Side-chain swaps in an antibody Fv against a Dietzia STAS domain

A lone tryptophan sits among phenylalanines and charged side chains on the strands of the target, a STAS domain-containing protein from Dietzia. The binder is an antibody Fv modelled against these strands and their adjoining loops. Nothing here is measured: the structures are predicted, and each outcome comes from comparing computed interfaces.

Target sequence: MKHSLHVLIRVGSHPGPVRVEAEGCLTAASATDLIRIIDHGARLDGCSRVWVDLFSLDHMDLSGVAALKDHARRHQAVAPHLPRLEIFAPTMPRPCDAAVCVHPFAGTDFSVAAVTR

Starting design: VH: EVQLQESGPSLVKPSQTLSLTCSVTGDSITNHRWSWIRKFPGNKLEYMGYIFPDGDTNYHPSLKSRISITRDTSKNQHYLQLSSVTTEDTATYYCANLNAKYWGEGTLVTVSA VL: DIVLTQSPATLSVTPGDSVSLSCRASQSVSNRLHWYQQKSHESPRLLIKYASTSESGIPSRFSGSGSGTDFTLSINSVETEDFGMYFCQQSLVEPYTFGGGTKLEIK

Structure prediction before any mutation:
């Protein structure tokens, strides 16, 4: 069974948060891809902060979540003038089932959409 | 595992407020984003809205003036309120998580004098 | 709002037939198109997510394809438990929208 990461950046029509919505599997490997996408979102015009929404993930490893939180902390410390990165995650991560998730990560896709909220 | 159950009145009079509760078991509601979806007679589905992790909401534009989605983390419940109902609001109402993996059983609400 | 047009509205088949259900979007939804099954007196069930990824526990006879505006749900060798309604739903542009559905019924 293949595991993948799907990411959507939602951009508002006025200054406000850019939402980065992740679905699928978050591992240490896919976290690298997600971090690049988060940094791209932080540079979009009108971005006042970045909301990273992990509530739609099927699975997440502690190492993947830790990598994201470490990145957000480091980003805030070294570049406080850039938009804040806020990580919204479930309180108890759901790691991949060992019987299912021993296979290689199948890849990440990513899209950008306007928010009409 | 995660289970959802809608509850509330099955009959509401026109101009009243429809109020429904979604009770969640098997996980904390803070671990998911929650939505309400309704199915009209004739099999037409409408995604009514959902609640964000910080408590902010996103509503269907046609419902924006009448809808409220809220939650109570201490009761592990989230709620739908729809004000000023008409017979056109007669539908089966479902609660679901955002990616629609988990659904409640649905509850039929009839709006009739 | 993105309109999802499903065709045909009704599809009458004999068990064992293979069928394809169509969903066409009024504008591109990338791969953010999902398929649901709803049998009589049941809640909807997610079958296919992101155009082609099967949800856990879904029989292998169900598959999805397409991207952008044109999407297909395929059922290889329809079984008696497959009869019911099938809906597509997009999650790219808010408000999220559903198609009008295809009824799969016994011939």
């Amino acid at each position: 069974m293949k595991h993948s990461l799907h990411v959507l950046i939602r951009v508002g029509s006025h200054p406000g948060p850019v939402r980065v919505e992740a679905e699928g599997c978050l591992t240490a490997a896919s976290a690298t891809d997600l971090i690049r996408i988060i940094d791209h979102g932080a540079r979009l015009d009108g971005c006042s902060r970045v909301w990273v929404d992990l509530f739609s993930l099927d699975h997440m490893d502690l190492s993947g979540v830790a990598a994201l939180k470490d990145h957000a902390r480091r980003h805030q410390a070294v570049a406080p003038h850039l938009p804040r990165l806020e990580i919204f995650a479930p309180t108890m991560p759901r790691p991949c089932d060992a019987a299912v998730c021993v296979h290689p990560f199948a890849g990440t896709d990513f899209s950008v959409a306007a928010v009409t909220r | 595992e995660v289970q959802l159950q809608e509850s509330g009145p099955s009959l509401v009079k026109p101009s009243q407020t429809l109020s429904l509760t979604c009770s969640v078991t098997g996980d904390s509601i803070t671990n998911h984003r929650w939505s309400w979806i309704r199915k009209f007679p004739g099999n037409k589905l409408e995604y009514m809205g959902y609640i964000f992790p910080d408590g902010d909401t996103n509503y269907h534009p046609s419902l924006k003036s009448r809808i409220s989605i809220t939650r109570d983390t201490s009761k592990n419940q989230h709620y739908l309120q729809l004000s000023s109902v008409t017979t056109e609001d007669t539908a089966t109402y479902y609660c679901a998580n955002l990616n629609a993996k988990y659904w409640g059983e649905g509850t039929l609400v009839t709006v009739s004098a | 709002d993105i309109v999802l047009t499903q065709s045909p509205a009704t599809l009458s088949v004999t068990p064992g037939d293979s069928v394809s259900l169509s969903c066409r979007a009024s504008q591109s939804v990338s791969n953010r198109l999902h398929w649901y099954q709803q049998k009589s007196h049941e809640s909807p069930r997610l079958l296919i997510k992101y155009a082609s990824t099967s949800e856990s526990g879904i029989p292998s006879r169900f598959s999805g394809s397409g991207s952008g505006t044109d999407f297909t749900l395929s059922i290889n060798s329809v079984e008696t438990e497959d009869f019911g309604m099938y809906f597509c739903q997009q999650s790219l542009v808010e408000p999220y929208t559903f198609g009008g559905g295809t009824k799969l019924e016994i011939k």

Binder residues carry H: or L: for the heavy or light chain, and target residues have no prefix. Numbering is sequential along each chain. Every trial modifies the template, the best design up to that point.

Trial 1 makes the swaps H:L98F/L:Y50N/L:L92R. H:L98 in CDR-H3 grazes S56, while L:Y50 in CDR-L2 lies against H6 and E23 and hydrogen-bonds to E23. L:L92 in CDR-L3 rests on A113 and bonds through its backbone to R10. The variant ranks far lower. The model cannot place it reliably, so no single swap can be blamed.

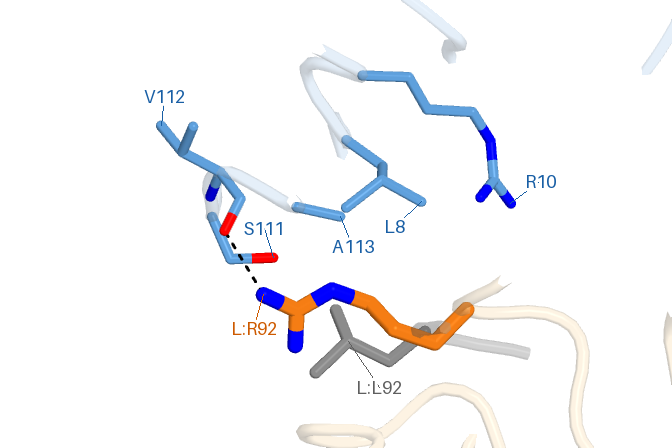
L:L92R near L8, R10 and A113, with the old side chain gray, the new one orange and target residues blue. Dashes in these pictures mark polar contacts in a single prediction; the description keeps to bonds found in a majority of the models.

Trial 2 changes CDR-H1 with H:N31S/H:H32L. H:N31 sits against P90 and hydrogen-bonds to T91, and H:H32 brushes F55 and R94. The ranking is about level, and the template stays. Both new residues make only glancing contact, which suggests that the bonds from asparagine to T91 are dispensable.

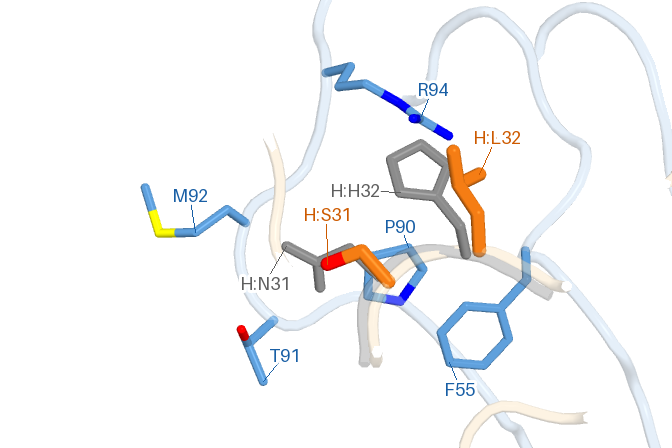
H:N31S/H:H32L beside F55, P90, T91 and R94.

Trial 3 introduces H:N31I/H:Y50A/H:F52D. H:N31 meets P90 and T91, while in CDR-H2, H:Y50 skims R19 and H:F52 leans on it. By the model, the variant is far less likely to bind. No dependable pose emerges. Removing the aromatic rings beside R19 may be costly, but this cannot be separated from the CDR-H1 swap.

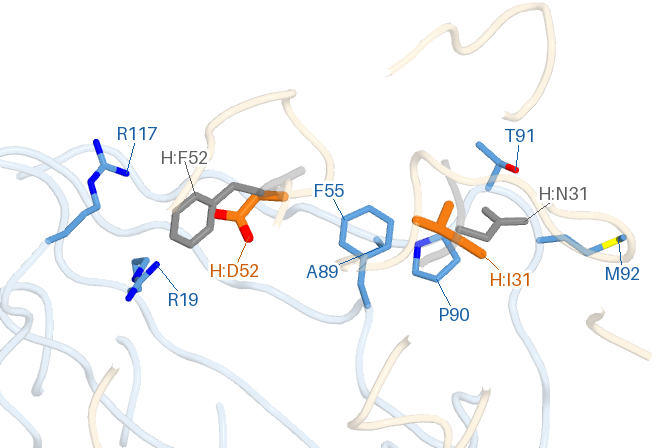
H:N31I/H:F52D laid onto the template's pose, with R19, F55, P90 and T91.

Trial 4 pairs H:D27E/L:Y50N. H:D27 in CDR-H1 forms a salt bridge with R94, and L:Y50 covers H6 and E23. The pair ranks lower. Its placement is uncertain, although the recurrence of L:Y50N from trial 1 casts suspicion on that swap.

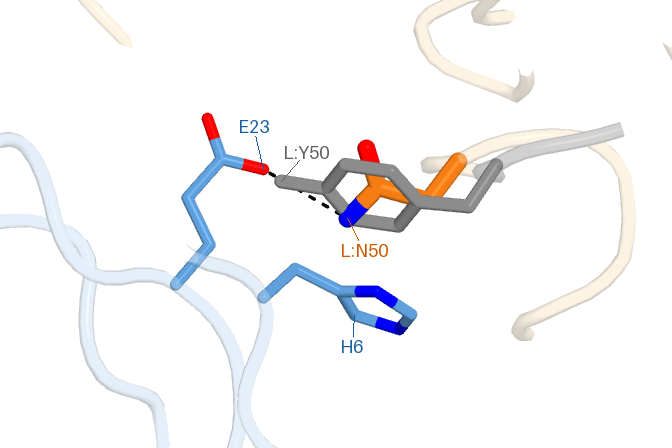
L:Y50N next to H6 and E23.

Trial 5 tests H:N99L/L:S30A. H:N99 in CDR-H3 just reaches S56, and L:S30 in CDR-L1 hydrogen-bonds to S111. The model judges binding less likely. Alanine lacks the hydroxyl for that bond, and leucine may suit its polar surroundings poorly, but without a settled pose both explanations are tentative.

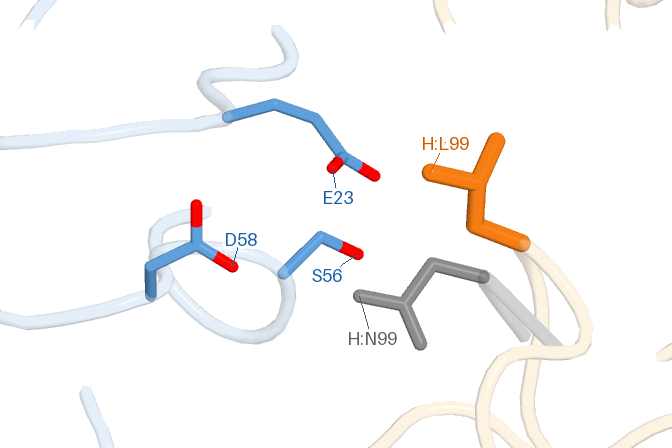
H:N99L with E23, S56 and D58.

Trial 6 combines H:P53F/H:N99T. H:P53 in CDR-H2 rests against F55 and F88, and H:N99 has its faint contact with S56. This design ranks higher and becomes the template. H:F53 spreads across W51, D53, F55 and F88, while H:T99 settles against E23. H:K101 gains a salt bridge to D58, although the light chain gives up backbone-mediated hydrogen bonds with V7 and R10. A phenyl ring probably covers the aromatic patch better than proline does, but either swap could account for the gain.

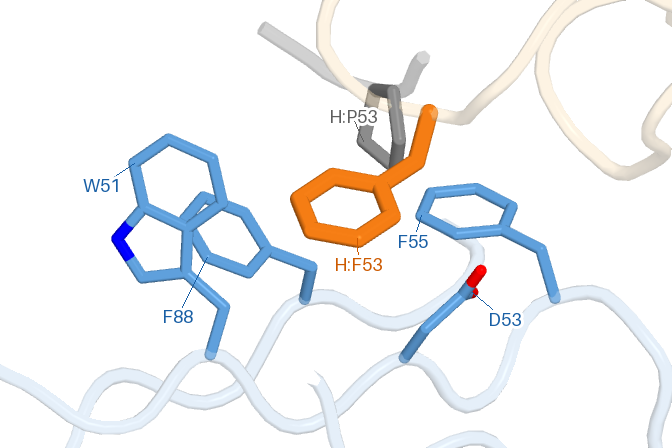
H:P53F among W51, D53, F55 and F88.

Trial 7 makes the single swap H:N31Q, where asparagine now touches P90 and bonds to the T91 backbone. The result is more likely to bind, by the model, and is carried forward. Glutamine keeps those contacts, bonds further to T91 and engages R94 through its own backbone. Neighbouring H:H32 also bonds to R94. The extra methylene plausibly gives the amide a better reach along this part of the target.

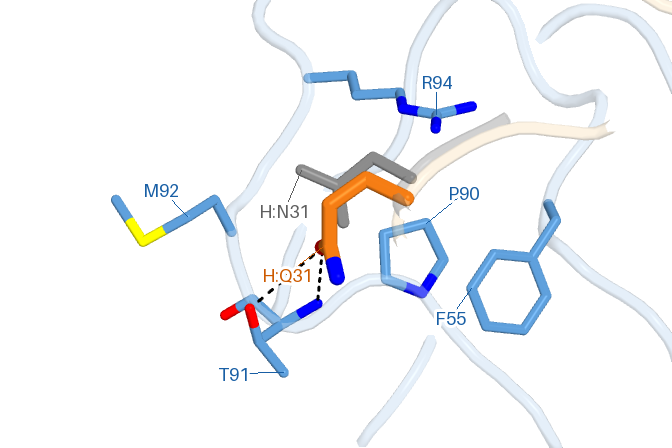
H:N31Q alongside P90, T91 and R94.

Trial 8 examines L:Y50N alone, replacing the tyrosine that lies on H6 and E23 and bonds to E23. It ranks far below the template. Asparagine still hydrogen-bonds to E23, but the packing is gone, and across the interface H:Q31 loses contacts with P90, T91 and R94. The bulk of the ring appears to supply something that the hydrogen bond cannot.

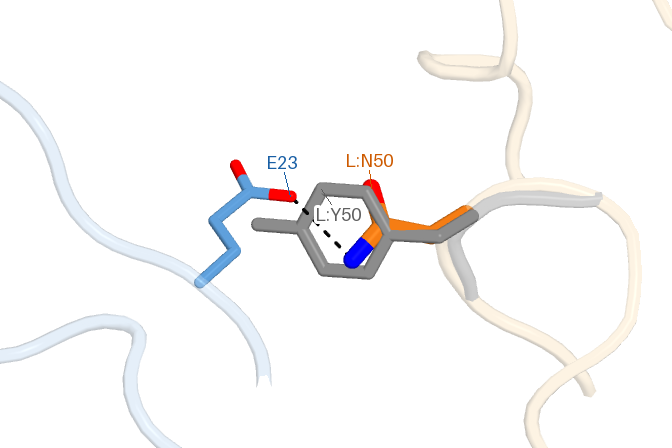
L:Y50N at E23, with the old binder laid onto the new pose.

Trial 9 replaces the same tyrosine over H6 and E23 with a longer amide, L:Y50Q. Predicted binding is far less likely. Glutamine both bonds to E23 and lies against it, but it misses H6. The binder shifts, and H:Q31 loses its hydrogen bonds to T91. A flat ring spanning H6 and E23 may help hold the whole Fv in position.

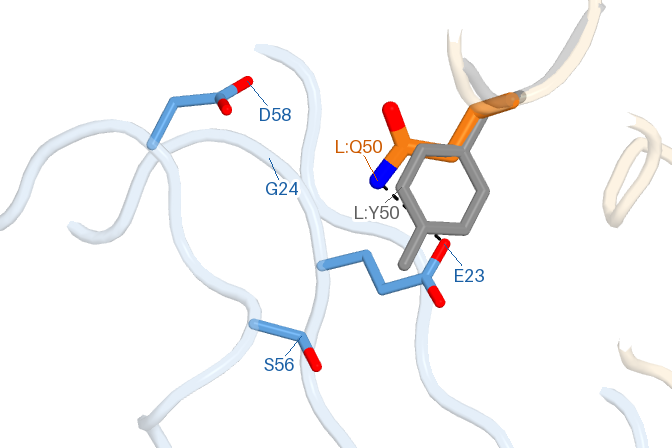
L:Y50Q near E23, S56 and D58, with the old binder laid onto the new pose.

Trial 10 applies H:N58W/H:A100G/L:E94D. Neither H:N58 in CDR-H2 nor H:A100 in CDR-H3 has a consistent partner on the target, whereas L:E94 in CDR-L3 lies along R10 and forms a salt bridge with it. The variant ranks higher, and all three swaps enter the template. H:W58 hydrogen-bonds to the T116 backbone, the shorter L:D94 retains the salt bridge, and H:G100 remains without a partner. H:Q31 moves onto F55, giving up P90, the T91 backbone and R94, while H:R33 presses against E21 and nears the like-charged R10. The new bond from tryptophan may help, but its share is not isolated.

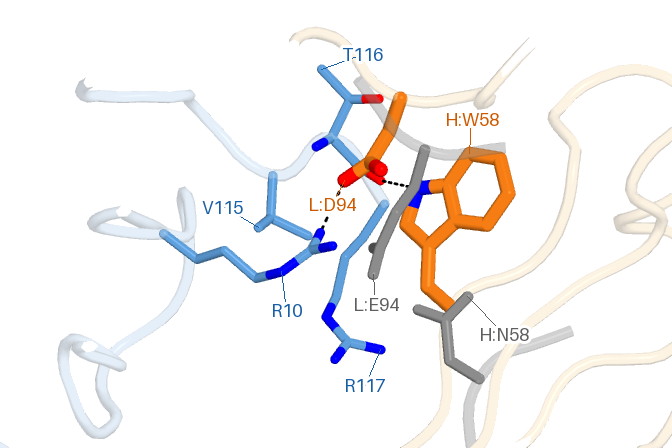
H:N58W/L:E94D with R10, V115, T116 and R117.

Trial 11 tries H:R33Y/H:D56E. Though close to R10, H:R33 in CDR-H1 forms salt bridges with E21 and E23 and bonds to S56. H:D56 in CDR-H2 pairs with R19 and R117. The ranking falls steeply. In a shifted pose, tyrosine meets D53 and F55, H:E56 finds no lasting contact, and H:F52 leaves R10 and R19. Lost charge pairing is the likely cause, at either position or both.

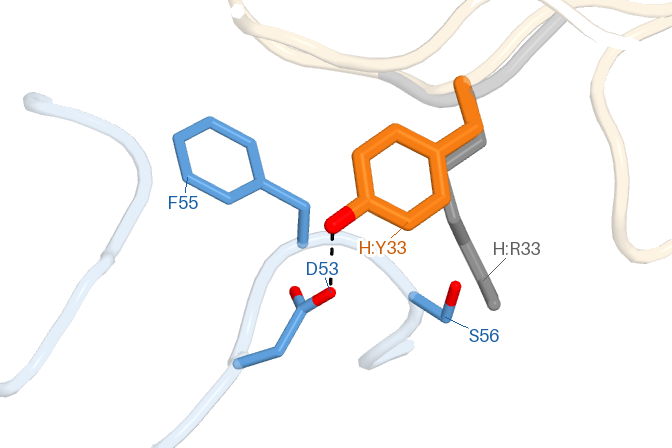
H:R33Y near D53, F55 and S56, with the old binder laid onto the new pose.

Trial 12 makes H:F52Y/H:L98K. H:F52 lies against R10 and R19, and H:L98 now grazes R10. The modelled likelihood of binding is essentially unchanged, so the template is retained. Tyrosine keeps only the R19 contact. Lysine forms a salt bridge with E21 but sits near the positive R10, so attraction and repulsion may cancel.

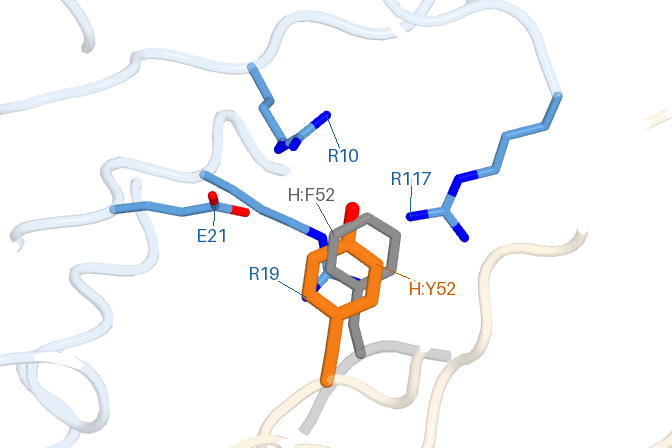
H:F52Y beside R10, R19, E21 and R117.

Trial 13 tests L:S54T, at a CDR-L2 position with no regular contact with the target. It ranks about the same and is not adopted. Threonine also stays clear of the target, presumably leaving its added methyl group with nothing to act on.

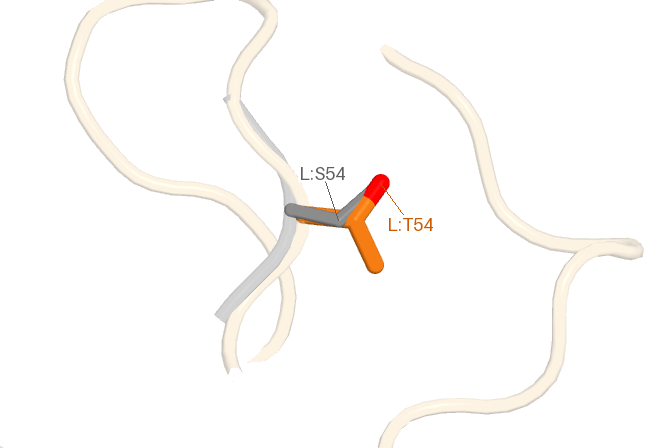
L:S54T, with no target residue close enough to be drawn.

Trial 14 uses H:F52Y/H:L98K/L:N31S. The heavy-chain swaps near R10 and R19 are those of trial 12, and L:N31 in CDR-L1 hydrogen-bonds to D109. The ranking hardly moves, and the template stands. Tyrosine and lysine make the same contacts as before, while serine only skims D109. That hydrogen bond seems to contribute little in this setting.

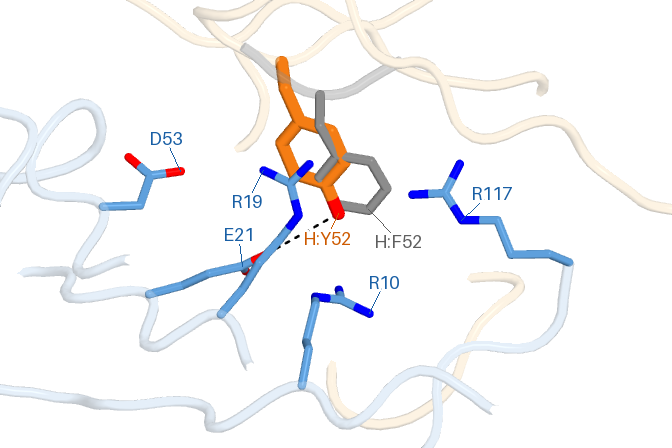
H:F52Y with R10, R19, E21, D53 and R117.

Trial 15 brings in H:T99K/L:Y50R/L:L92F. H:T99 rests on E23, L:Y50 spans H6 and E23, and L:L92 lightly touches L8, S111 and A113. The model finds this variant far less likely to bind. Yet arginine forms salt bridges with E23 and D58, lysine lies against S56, and phenylalanine meets L8 and A113 while its backbone bonds to R10. Against these gains, the H6 contact disappears and H:R33 loses its salt bridge to E23. Removal of the tyrosine could explain the drop, as in trials 8 and 9, though the other swaps may contribute.

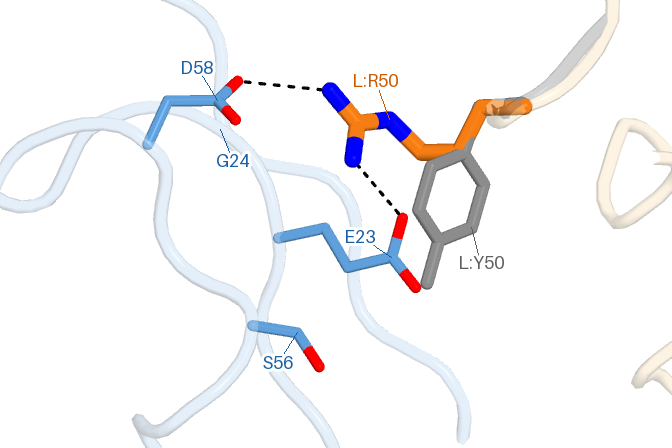
L:Y50R near E23, S56 and D58, with the old binder laid onto the new pose.

The best design overall is that of trial 10, carrying H:N31Q/H:P53F/H:N58W/H:N99T/H:A100G/L:E94D. It ranks far higher than the starting design, and its interface is predicted with confidence.

Final design: VH: EVQLQESGPSLVKPSQTLSLTCSVTGDSITQHRWSWIRKFPGNKLEYMGYIFFDGDTWYHPSLKSRISITRDTSKNQHYLQLSSVTTEDTATYYCANLTGKYWGEGTLVTVSA VL: DIVLTQSPATLSVTPGDSVSLSCRASQSVSNRLHWYQQKSHESPRLLIKYASTSESGIPSRFSGSGSGTDFTLSINSVETEDFGMYFCQQSLVDPYTFGGGTKLEIK

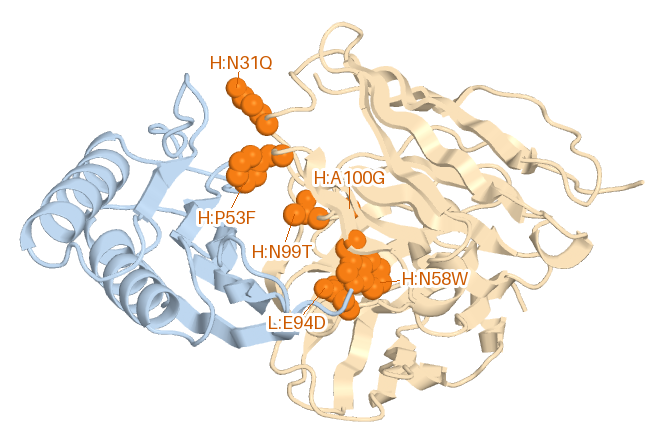
The final complex, with the target pale blue, the binder pale orange and side chains that differ from the start as orange spheres.

Against this target, the predictions favor aromatic packing flanked by matched charges. The clearest preference is for tyrosine at L:50, over H6 and E23. Phenylalanine at H:53 covers the W51, F55 and F88 patch, threonine at H:99 meets E23, and tryptophan at H:58 reaches the T116 backbone, although each is supported only in combination with other swaps. Glutamine is preferred to asparagine at H:31, and H:52 appears to accept either phenylalanine or tyrosine against R19.

The favored charge pattern places arginine at H:33 against E21 and E23, aspartates at H:54 and H:56 against R19, an acid at L:94 against R10, and the framework lysine at L:49 against D58. The predictions argue against amides in place of L:Y50 and, less directly, against arginine there, stripping the CDR-H2 rings, or changing H:R33 and H:D56 together. Extra salt bridges bring no assured gain in predicted binding when they lie beside a like charge or come at the expense of aromatic packing.